# Designing a minibinder against an aldo/keto reductase

The target is an aldo/keto reductase from Actinomycetes.

Target sequence: MGELEVPSMALGTMYFGTRVPVERARACLDEAFELGARLWDTANNYAFWVGGVGDESENVIGDWLAAHGSAAREQIVIATKVGARPRTPGAGLEDAWGLSRRAVREQVHECLRRLRVEAIDILYSHVDDSSVPLEETLGVMGELVDEGLVRTVAASNLTAARLAEAAATPAGHPYRALQQRFTYIEPVNRQFGLQVLLDDDVSRLCQEHGITRLGYSPLLSGAYTRSDRAYPEGYVPGDRALEALHEVARRHGLDVGQAVLAWMVSRAQSVIPVVGVSRPEQVASAWHAVGTRLTAEETARLDDARRQ

Starting binder: MTLPEKVEAAMKRHGHSEDAYQRFLYYQEFERSNDSDSDESSAEIAKIVLSAFNGEYDDVIKDLGL

Modelled complex:
Amino acid sequence: MGELEVPSMALGTMYFGTRVPVERARACLDEAFELGARLWDTANNYAFWVGGVGDESENVIGDWLAAHGSAAREQIVIATKVGARPRTPGAGLEDAWGLSRRAVREQVHECLRRLRVEAIDILYSHVDDSSVPLEETLGVMGELVDEGLVRTVAASNLTAARLAEAAATPAGHPYRALQQRFTYIEPVNRQFGLQVLLDDDVSRLCQEHGITRLGYSPLLSGAYTRSDRAYPEGYVPGDRALEALHEVARRHGLDVGQAVLAWMVSRAQSVIPVVGVSRPEQVASAWHAVGTRLTAEETARLDDARRQ
Amino acid sequence: MTLPEKVEAAMKRHGHSEDAYQRFLYYQEFERSNDSDSDESSAEIAKIVLSAFNGEYDDVIKDLGL
């Protein structure tokens, strides 16, 4: 990711300190650190929509870092996101700080304070803000890099058109990573609001510009593995798609969700999964999966079968 | 009609913006991607999200019987 080395998995922390109690969230971080799963993905707004204030995920991570000291901090890649946080608590769905120069600076300083770090390793623009010129957003993010407050600049939820525009925008520090929605089964006939899929056009642009791809919601809340969990609306797996996935899982002694993660990291057009967890066992399960190497034949088969 | 389509129609009836609807979809989808210990229905999740805004969407909640 630029010059930054990262693990094959990002630990998703959306509900840490809200729907995941602080004690269990800490146990997940302890397990992740012990295993070597040391790319931790947070945001400045996580879970405000379920009774939080948006501070909770960053605070849990910051408390962990303060308790474990600088030697531990140096071994961890901290990624956070700005732009989607409400300006005024409870004002409305469209209320957001956005990605203006002033908004980015104010949000980043608060992220540094909550995380208790001198620098953020990866800073994402969380969602697109078309009211702000990309030159302004990339400009301020690049200034934060030059000031030593951010190491790598990245984007999340960009369409192919907006990614192409960002790549054509002169910047001292261009986007080095893109985080989009991505999993084995492709959804059809579904609106995702501000979430953007990692489709073929976005993937080609990422490869052309040397942009690292990350995929959130890789496990569809357990739908691949759990018999009591339905696939979300728009996710209708074909028989051949599931048959291929089950066979690869069986060959490697993986559950089906683990096979999805192994596929994401093993394919030629690799995608780093951002894996949401609520228990330490899920960290270990995901880490084992991304350490499993599928063959080129297996990944090519899965790439073909997922399309029907 | 799906629940999201019902929410869109109710938001339009009460004068809420298209941007508010697109952000509702965003937050409702993140709630569904939470770890599978949660058993809330789509309707319960929608009520939780819409209730997070100081009563701003109480008109939508009431309209839909959530």
């Amino acid at each position: 990711m630029g010059e930054l080395e990262v693990p094959s998995m990002a630990l998703g922390t959306m509900y840490f300190g809200t729907r995941v109690p602080v004690e269990r969230a800490r146990a997940c971080l302890d397990e992740a650190f012990e295993l070597g799963a040391r790319l931790w993905d947070t945001a400045n707004n996580y879970a405000f929509w379920v009774g939080g204030v948006g501070d909770e995920s960053e605070n849990v991570i910051g408390d962990w870092l303060a308790a474990h000291g600088s030697a531990a901090r140096e071994q961890i890649v901290i990624a956070t996101k700005v732009g989607a946080r409400p300006r005024t608590p409870g004002a409305g769905l469209e209320d957001a700080w956005g990605l203006s120069r002033r908004a980015v600076r104010e949000q980043v300083h608060e992220c540094l304070r909550r995380l208790r770090v001198e620098a953020i390793d990866i800073l994402y623009s969380h969602v697109d803000d078309s009211s702000v010129p990309l030159e302004e957003t990339l400009g301020v993010m690049g200034e934060l890099v030059d000031e030593g407050l951010v190491r790598t600049v990245a984007a999340s939820n960009l369409t192919a058109a907006r990614l192409a525009e960002a790549a054509a925008t002169p910047a001292g520090h261009p986007y080095r990573a893109l985080q989009q929605r991505f999993t084995y089964i492709e959804p059809v006939n579904r609106q995702f609001g501000l979430q953007v899929l990692l489709d073929d056009d976005v993937s080609r642009l990422c490869q052309e510009h040397g942009i690292t791809r990350l995929g959130y919601s890789p496990l569809l809340s357990g739908a691949y593995t759990r018999s009591d969990r339905a696939y979300p609306e728009g996710y209708v797996p074909g028989d051949r798609a599931l048959e291929a996935l089950h066979e690869v899982a069986r060959r490697h002694g993986l559950d089906v969700g683990q096979a999805v993660l192994a596929w994401m990291v093993s394919r030629a057009q690799s995608v780093i999964p951002v894996v949401g967890v609520s228990r330490p066992e899920q960290v270990a399960s995901a880490w084992h999966a991304v350490g499993t190497r599928l063959t080129a034949e297996e990944t090519a088969r899965l790439d073909d079968a997922r399309r029907q | 009609m799906t629940l999201p389509e019902k929410v869109e129609a109710a938001m339009k009836r009460h004068g809420h913006s298209e941007d508010a609807y697109q952000r509702f979809l965003y937050y409702q989808e993140f709630e569904r991607s939470n770890d599978s210990d949660s058993d809330e229905s789509s309707a319960e999740i929608a009520k939780i999200v819409l209730s997070a805004f100081n009563g701003e969407y109480d008109d939508v909640i009431k309209d839909l019987g959530l």

All structures and binding changes described here are computational predictions, not laboratory measurements.

## Candidate 1

The first substitution is S to F at position 33, in the binder's second helix, where the serine makes a backbone hydrogen bond with target S221.

With phenylalanine, the binder is predicted to bind less tightly. No reliable pose emerges, perhaps because the ring is too bulky for this site. The starting design remains the current lead.

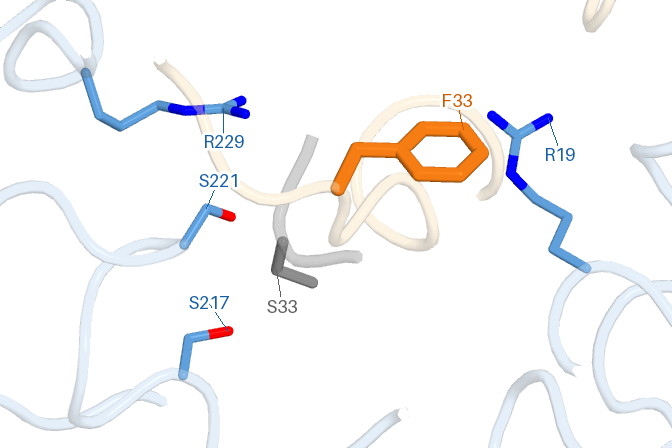
S to F at position 33, overlaid on the earlier pose near target S217, S221 and R229, with the old side chain gray, the new one orange and target residues blue. Dashes in these pictures mark polar contacts in a single prediction; the text goes by what most predictions agree on, which may be fewer bonds.

## Candidate 2

This candidate combines Y to W at position 27 with E to N at position 29. Binder Y27 rests against target F48, W49 and L93, while binder E29 forms salt bridges with target R181 and R190.

Should both be adopted, the target is expected to be held more weakly. The binder's placement becomes uncertain, and neither substitution can be blamed alone. Both are dropped.

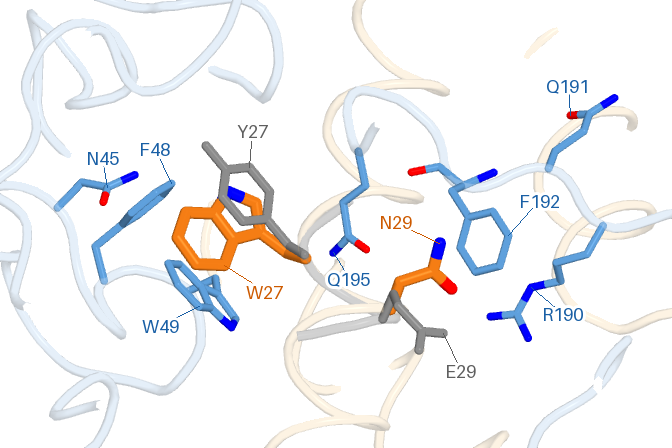
Y to W at position 27 and E to N at position 29, overlaid on the earlier pose near target F48, W49 and R190.

## Candidate 3

Next comes E to H at position 29. Besides its salt bridges, the glutamate touches target F192 and Q195.

On a first computed look, this seems to help binding. Binder H29 gives up the salt bridges, hydrogen-bonds to the backbone of target Q191 and lies against F192. A ring that can both pack and hydrogen-bond may suit this loop better than a carboxylate. This becomes the current lead.

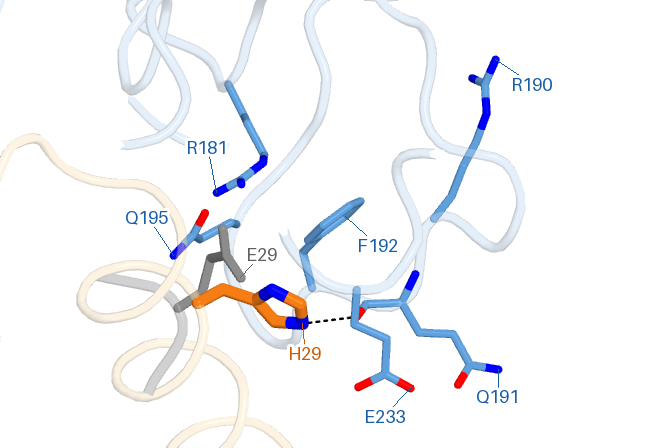
E to H at position 29, with target R181, R190, Q191 and F192.

## Candidate 4

The substitution is Q to E at position 22, where the second helix meets target G193.

In the prediction, it appears highly detrimental to binding, and no dependable pose is found. The two side chains are nearly the same shape, so the likely cost is placing a charge against a glycine that cannot compensate for it. Glutamine stays.

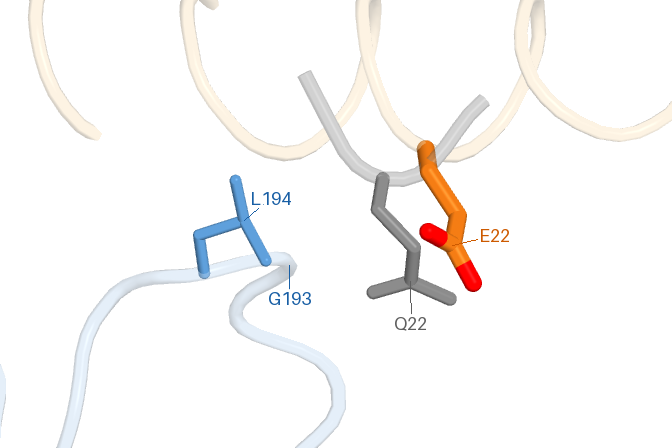
Q to E at position 22, with target G193 and L194.

## Candidate 5

Here the change is F to K at position 30. This second-helix phenylalanine sits among target M14, W49, Q195 and Y216.

With lysine, the binder is predicted to bind far more tightly. Binder K30 retains only the contacts with target M14 and W49, while binder H29 gains a backbone hydrogen bond with target Q195. Removing the rigid ring may let the helix settle more favorably. The current lead now carries H29 and K30.

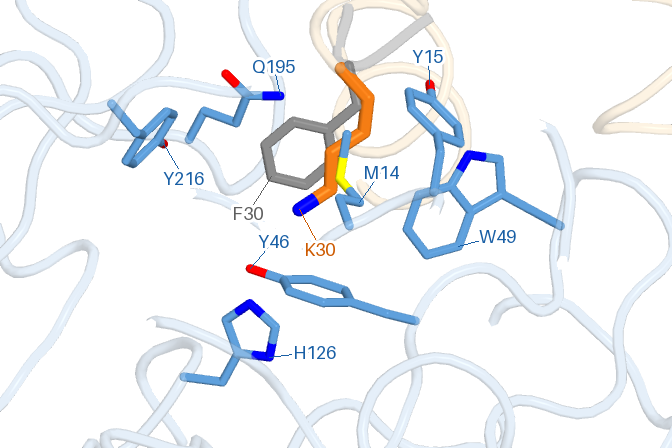
F to K at position 30, with target M14, W49, Q195 and Y216.

## Candidate 6

R to N at position 32 is paired with S to D at position 33. In the current lead, R32 has a backbone hydrogen bond with target S221, and binder S33 contacts target Y15, R229 and S278.

Should the pair be adopted, a weaker hold is predicted. Binder N32 keeps the backbone bond and D33 forms a salt bridge with target R181, but binder E31 loses hydrogen bonds with target Y15 and L220. Those losses may outweigh the new charge pair. Neither substitution is kept.

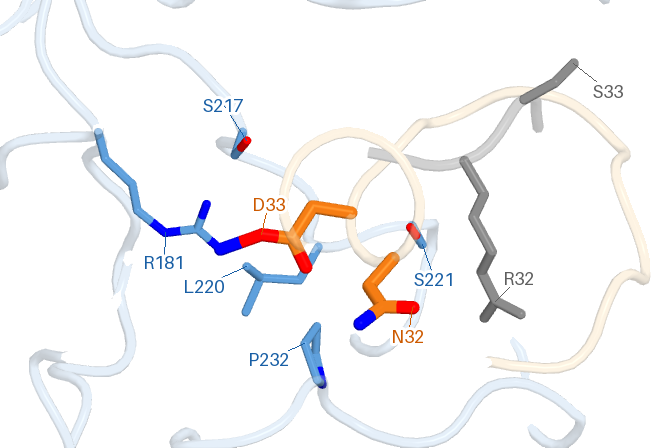
R to N at position 32 and S to D at position 33, with the old binder overlaid on the new pose near target R181, S217 and S221.

## Candidate 7

This candidate makes E to H at position 31 and D to T at position 39. Binder E31 contacts target Y15, S217, L220 and S221, whereas binder D39, in a loop, only grazes target D228 and R229.

At first pass, the pair seems to hurt predicted binding badly. Binder H31 engages target Y15 and R19, and binder T39 stays peripheral. Binder Y26 and H29 lose backbone hydrogen bonds with target Q195, suggesting a less well seated helix. The current lead stands.

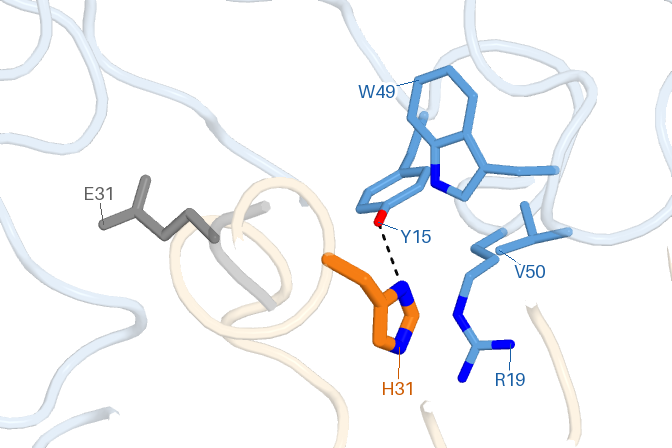
E to H at position 31, with the old binder overlaid on the new pose near target Y15 and R19.

## Candidate 8

The substitution is S to P at position 36, in the loop after the second helix, where serine just brushes target R226.

Proline appears detrimental to modelled binding. It reaches target Y15, R226, R229 and S278, but binder H29 loses backbone hydrogen bonds with target R181 and Q195. Proline's restricted backbone may shift the adjoining helix. Serine is retained.

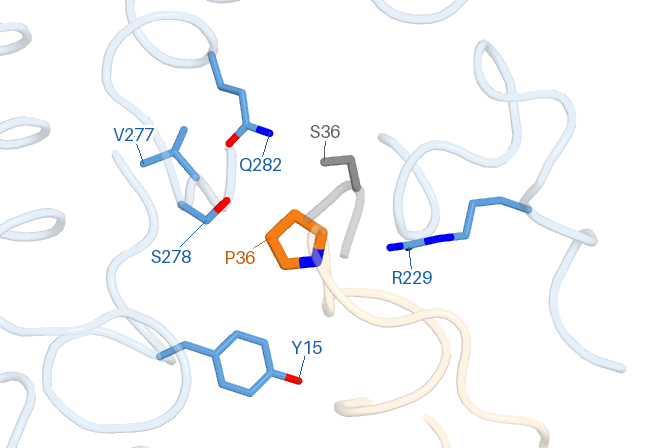
S to P at position 36, with the old binder overlaid on the new pose near target Y15, R229 and S278.

## Candidate 9

Y to M at position 26 comes with D to N at position 35. Binder Y26 hydrogen-bonds to target H126 and touches V127, L194 and Q195. In the binder's loop, D35 forms salt bridges with target R24 and R279.

With both changes, the binder is predicted to bind more tightly. Binder M26 lies against target L194 and Q195. Binder N35 meets target Y15 and R19 and makes backbone hydrogen bonds with S221 and R229. A flexible hydrophobic side chain and a neutral amide may ease the fit, though their contributions cannot be separated. Both join the current lead.

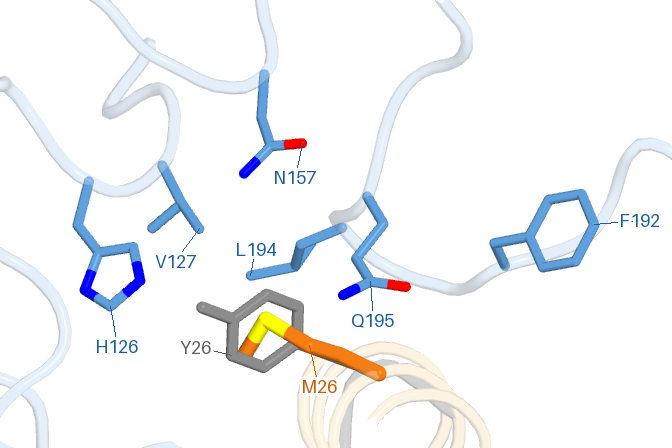
Y to M at position 26, with target H126, V127, L194 and Q195.

## Candidate 10

K to A at position 30 shortens the side chain that touches target M14 and W49.

Should alanine be adopted, the target is expected to be held about equally tightly. Binder A30 touches only target M14. The earlier gain therefore probably owes more to removing phenylalanine than to adding a charge. The current lead keeps K30.

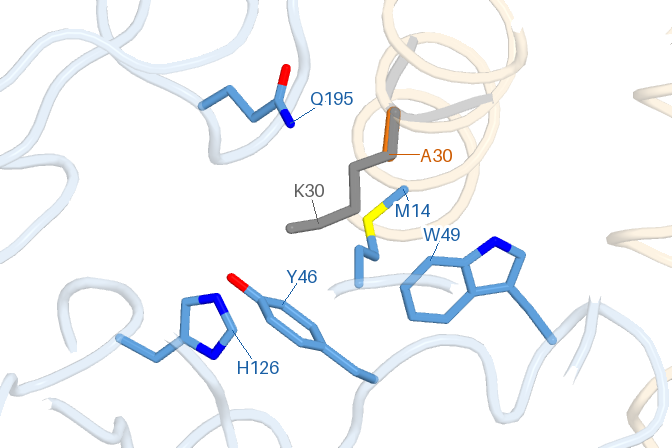
K to A at position 30, with target M14 and W49.

## Candidate 11

The substitutions are A to V at position 20 and F to R at position 53. Binder A20 adjoins target L93 and E94, and the binder's loop residue F53 nestles against target F48, A91, G92 and L93.

A quick reading of the prediction suggests much weaker binding, with no trustworthy pose. Valine may crowd its site, or arginine may be ill suited to a nonpolar patch. Both are discarded.

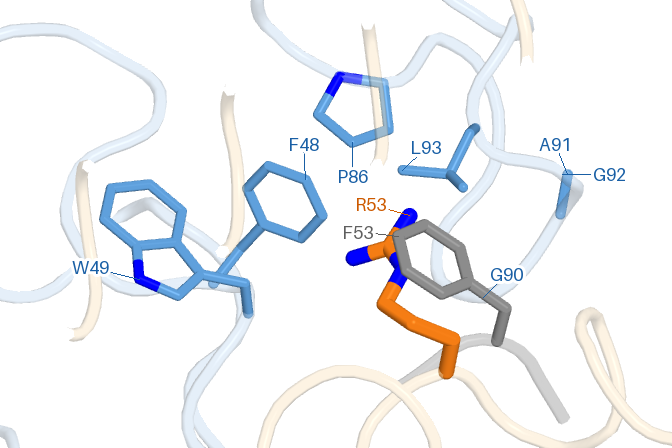
F to R at position 53, overlaid on the earlier pose near target F48, G92 and L93.

## Candidate 12

S to N at position 42 accompanies Y to M at position 57. In the binder's third helix, S42 hydrogen-bonds to target E233. In its fourth, Y57 covers target G92 and L93 and hydrogen-bonds to the latter's backbone.

The pair appears highly detrimental to computed binding. Neither new residue keeps a stable contact with the target, and either loss could explain the decline. The current lead is unchanged.

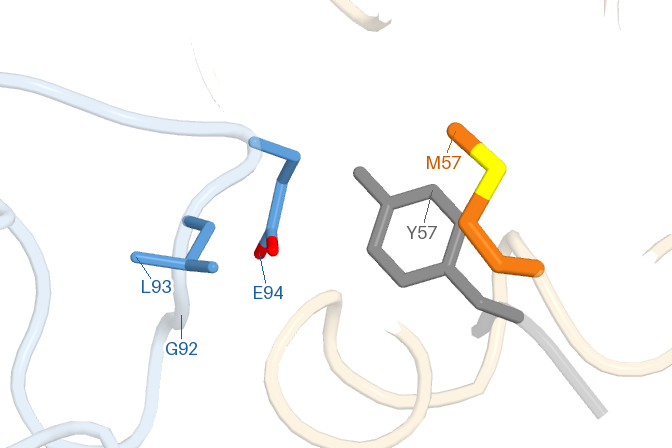
Y to M at position 57, with target G92, L93 and E94.

## Candidate 13

S to E at position 17 replaces a binder loop residue that hydrogen-bonds to target E94.

With glutamate, the binder is predicted to bind far less tightly and cannot be placed reliably. Repulsion is a plausible cause, since a hydrogen-bond donor facing an acid becomes an acid itself. Serine stays.

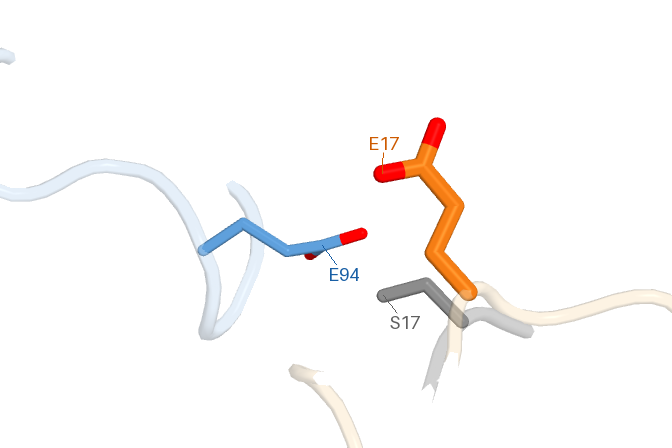
S to E at position 17, overlaid on the earlier pose near target E94.

## Candidate 14

The substitution is N to L at position 54, where a binder loop rests on target G90.

Should leucine be adopted, a far weaker hold is expected. No convincing pose results, and the original contact does not explain so large an effect. Asparagine is retained.

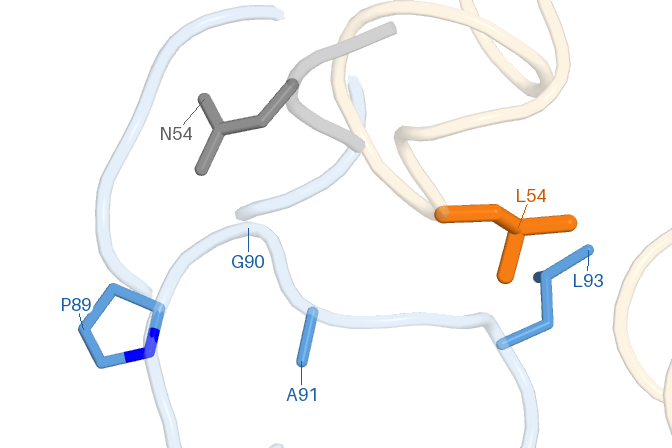
N to L at position 54, overlaid on the earlier pose near target P89, G90 and A91.

## Candidate 15

Q to M at position 22 is combined with E to D at position 40. Binder Q22 touches target G193, and the binder's loop residue E40 forms a salt bridge with target R19.

In brief, the pair seems to hurt predicted binding severely, leaving the pose unresolved. Together with candidate 4, this suggests a preference for a neutral amide at position 22, although the shorter aspartate could also weaken the salt bridge. Neither is kept.

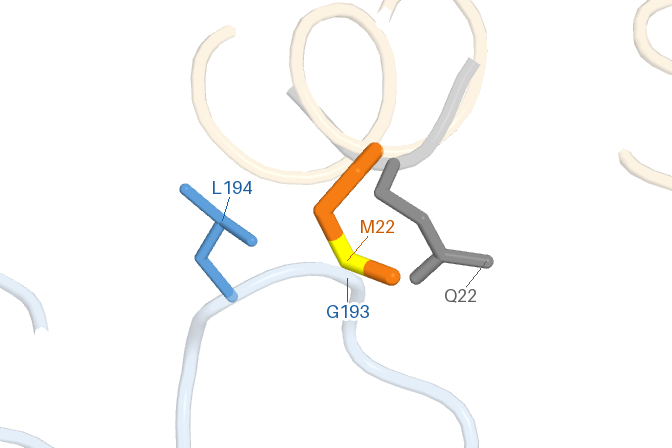
Q to M at position 22, overlaid on the earlier pose near target G193 and L194.

## What the target wants

The best design is candidate 9, predicted to bind far better than the start, with a confidently modelled interface. It carries Y to M at position 26, E to H at position 29, F to K at position 30 and D to N at position 35.

Final binder: MTLPEKVEAAMKRHGHSEDAYQRFLMYQHKERSNNSDSDESSAEIAKIVLSAFNGEYDDVIKDLGL

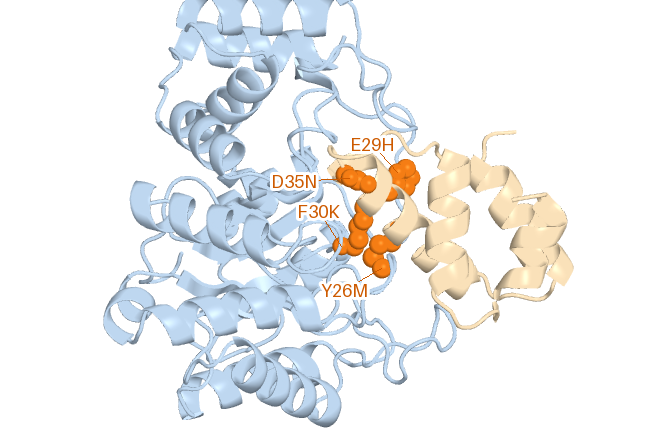
The final complex, with the target pale blue, the binder pale orange and the side chains that differ from the start as orange spheres.

The predictions favor an interface carried by the binder's second helix and the following loop. They prefer glutamine at position 22, histidine at 29 against target Q191 and F192, and lysine or alanine over phenylalanine at 30. Flexible methionine at 26 and neutral asparagine at 35 are favored as a pair. Around this core, small polar binder residues fare better than their tested replacements: S17 facing target E94, along with S33, S36 and N54.

The binder's aromatic Y27, F53 and Y57, gathered around target L93, also seem worth keeping, as does binder E31, though the evidence comes only from paired substitutions. The predictions disfavor acids at binder positions 17 and 22, a bulky ring at 33, proline at 36 and leucine at 54.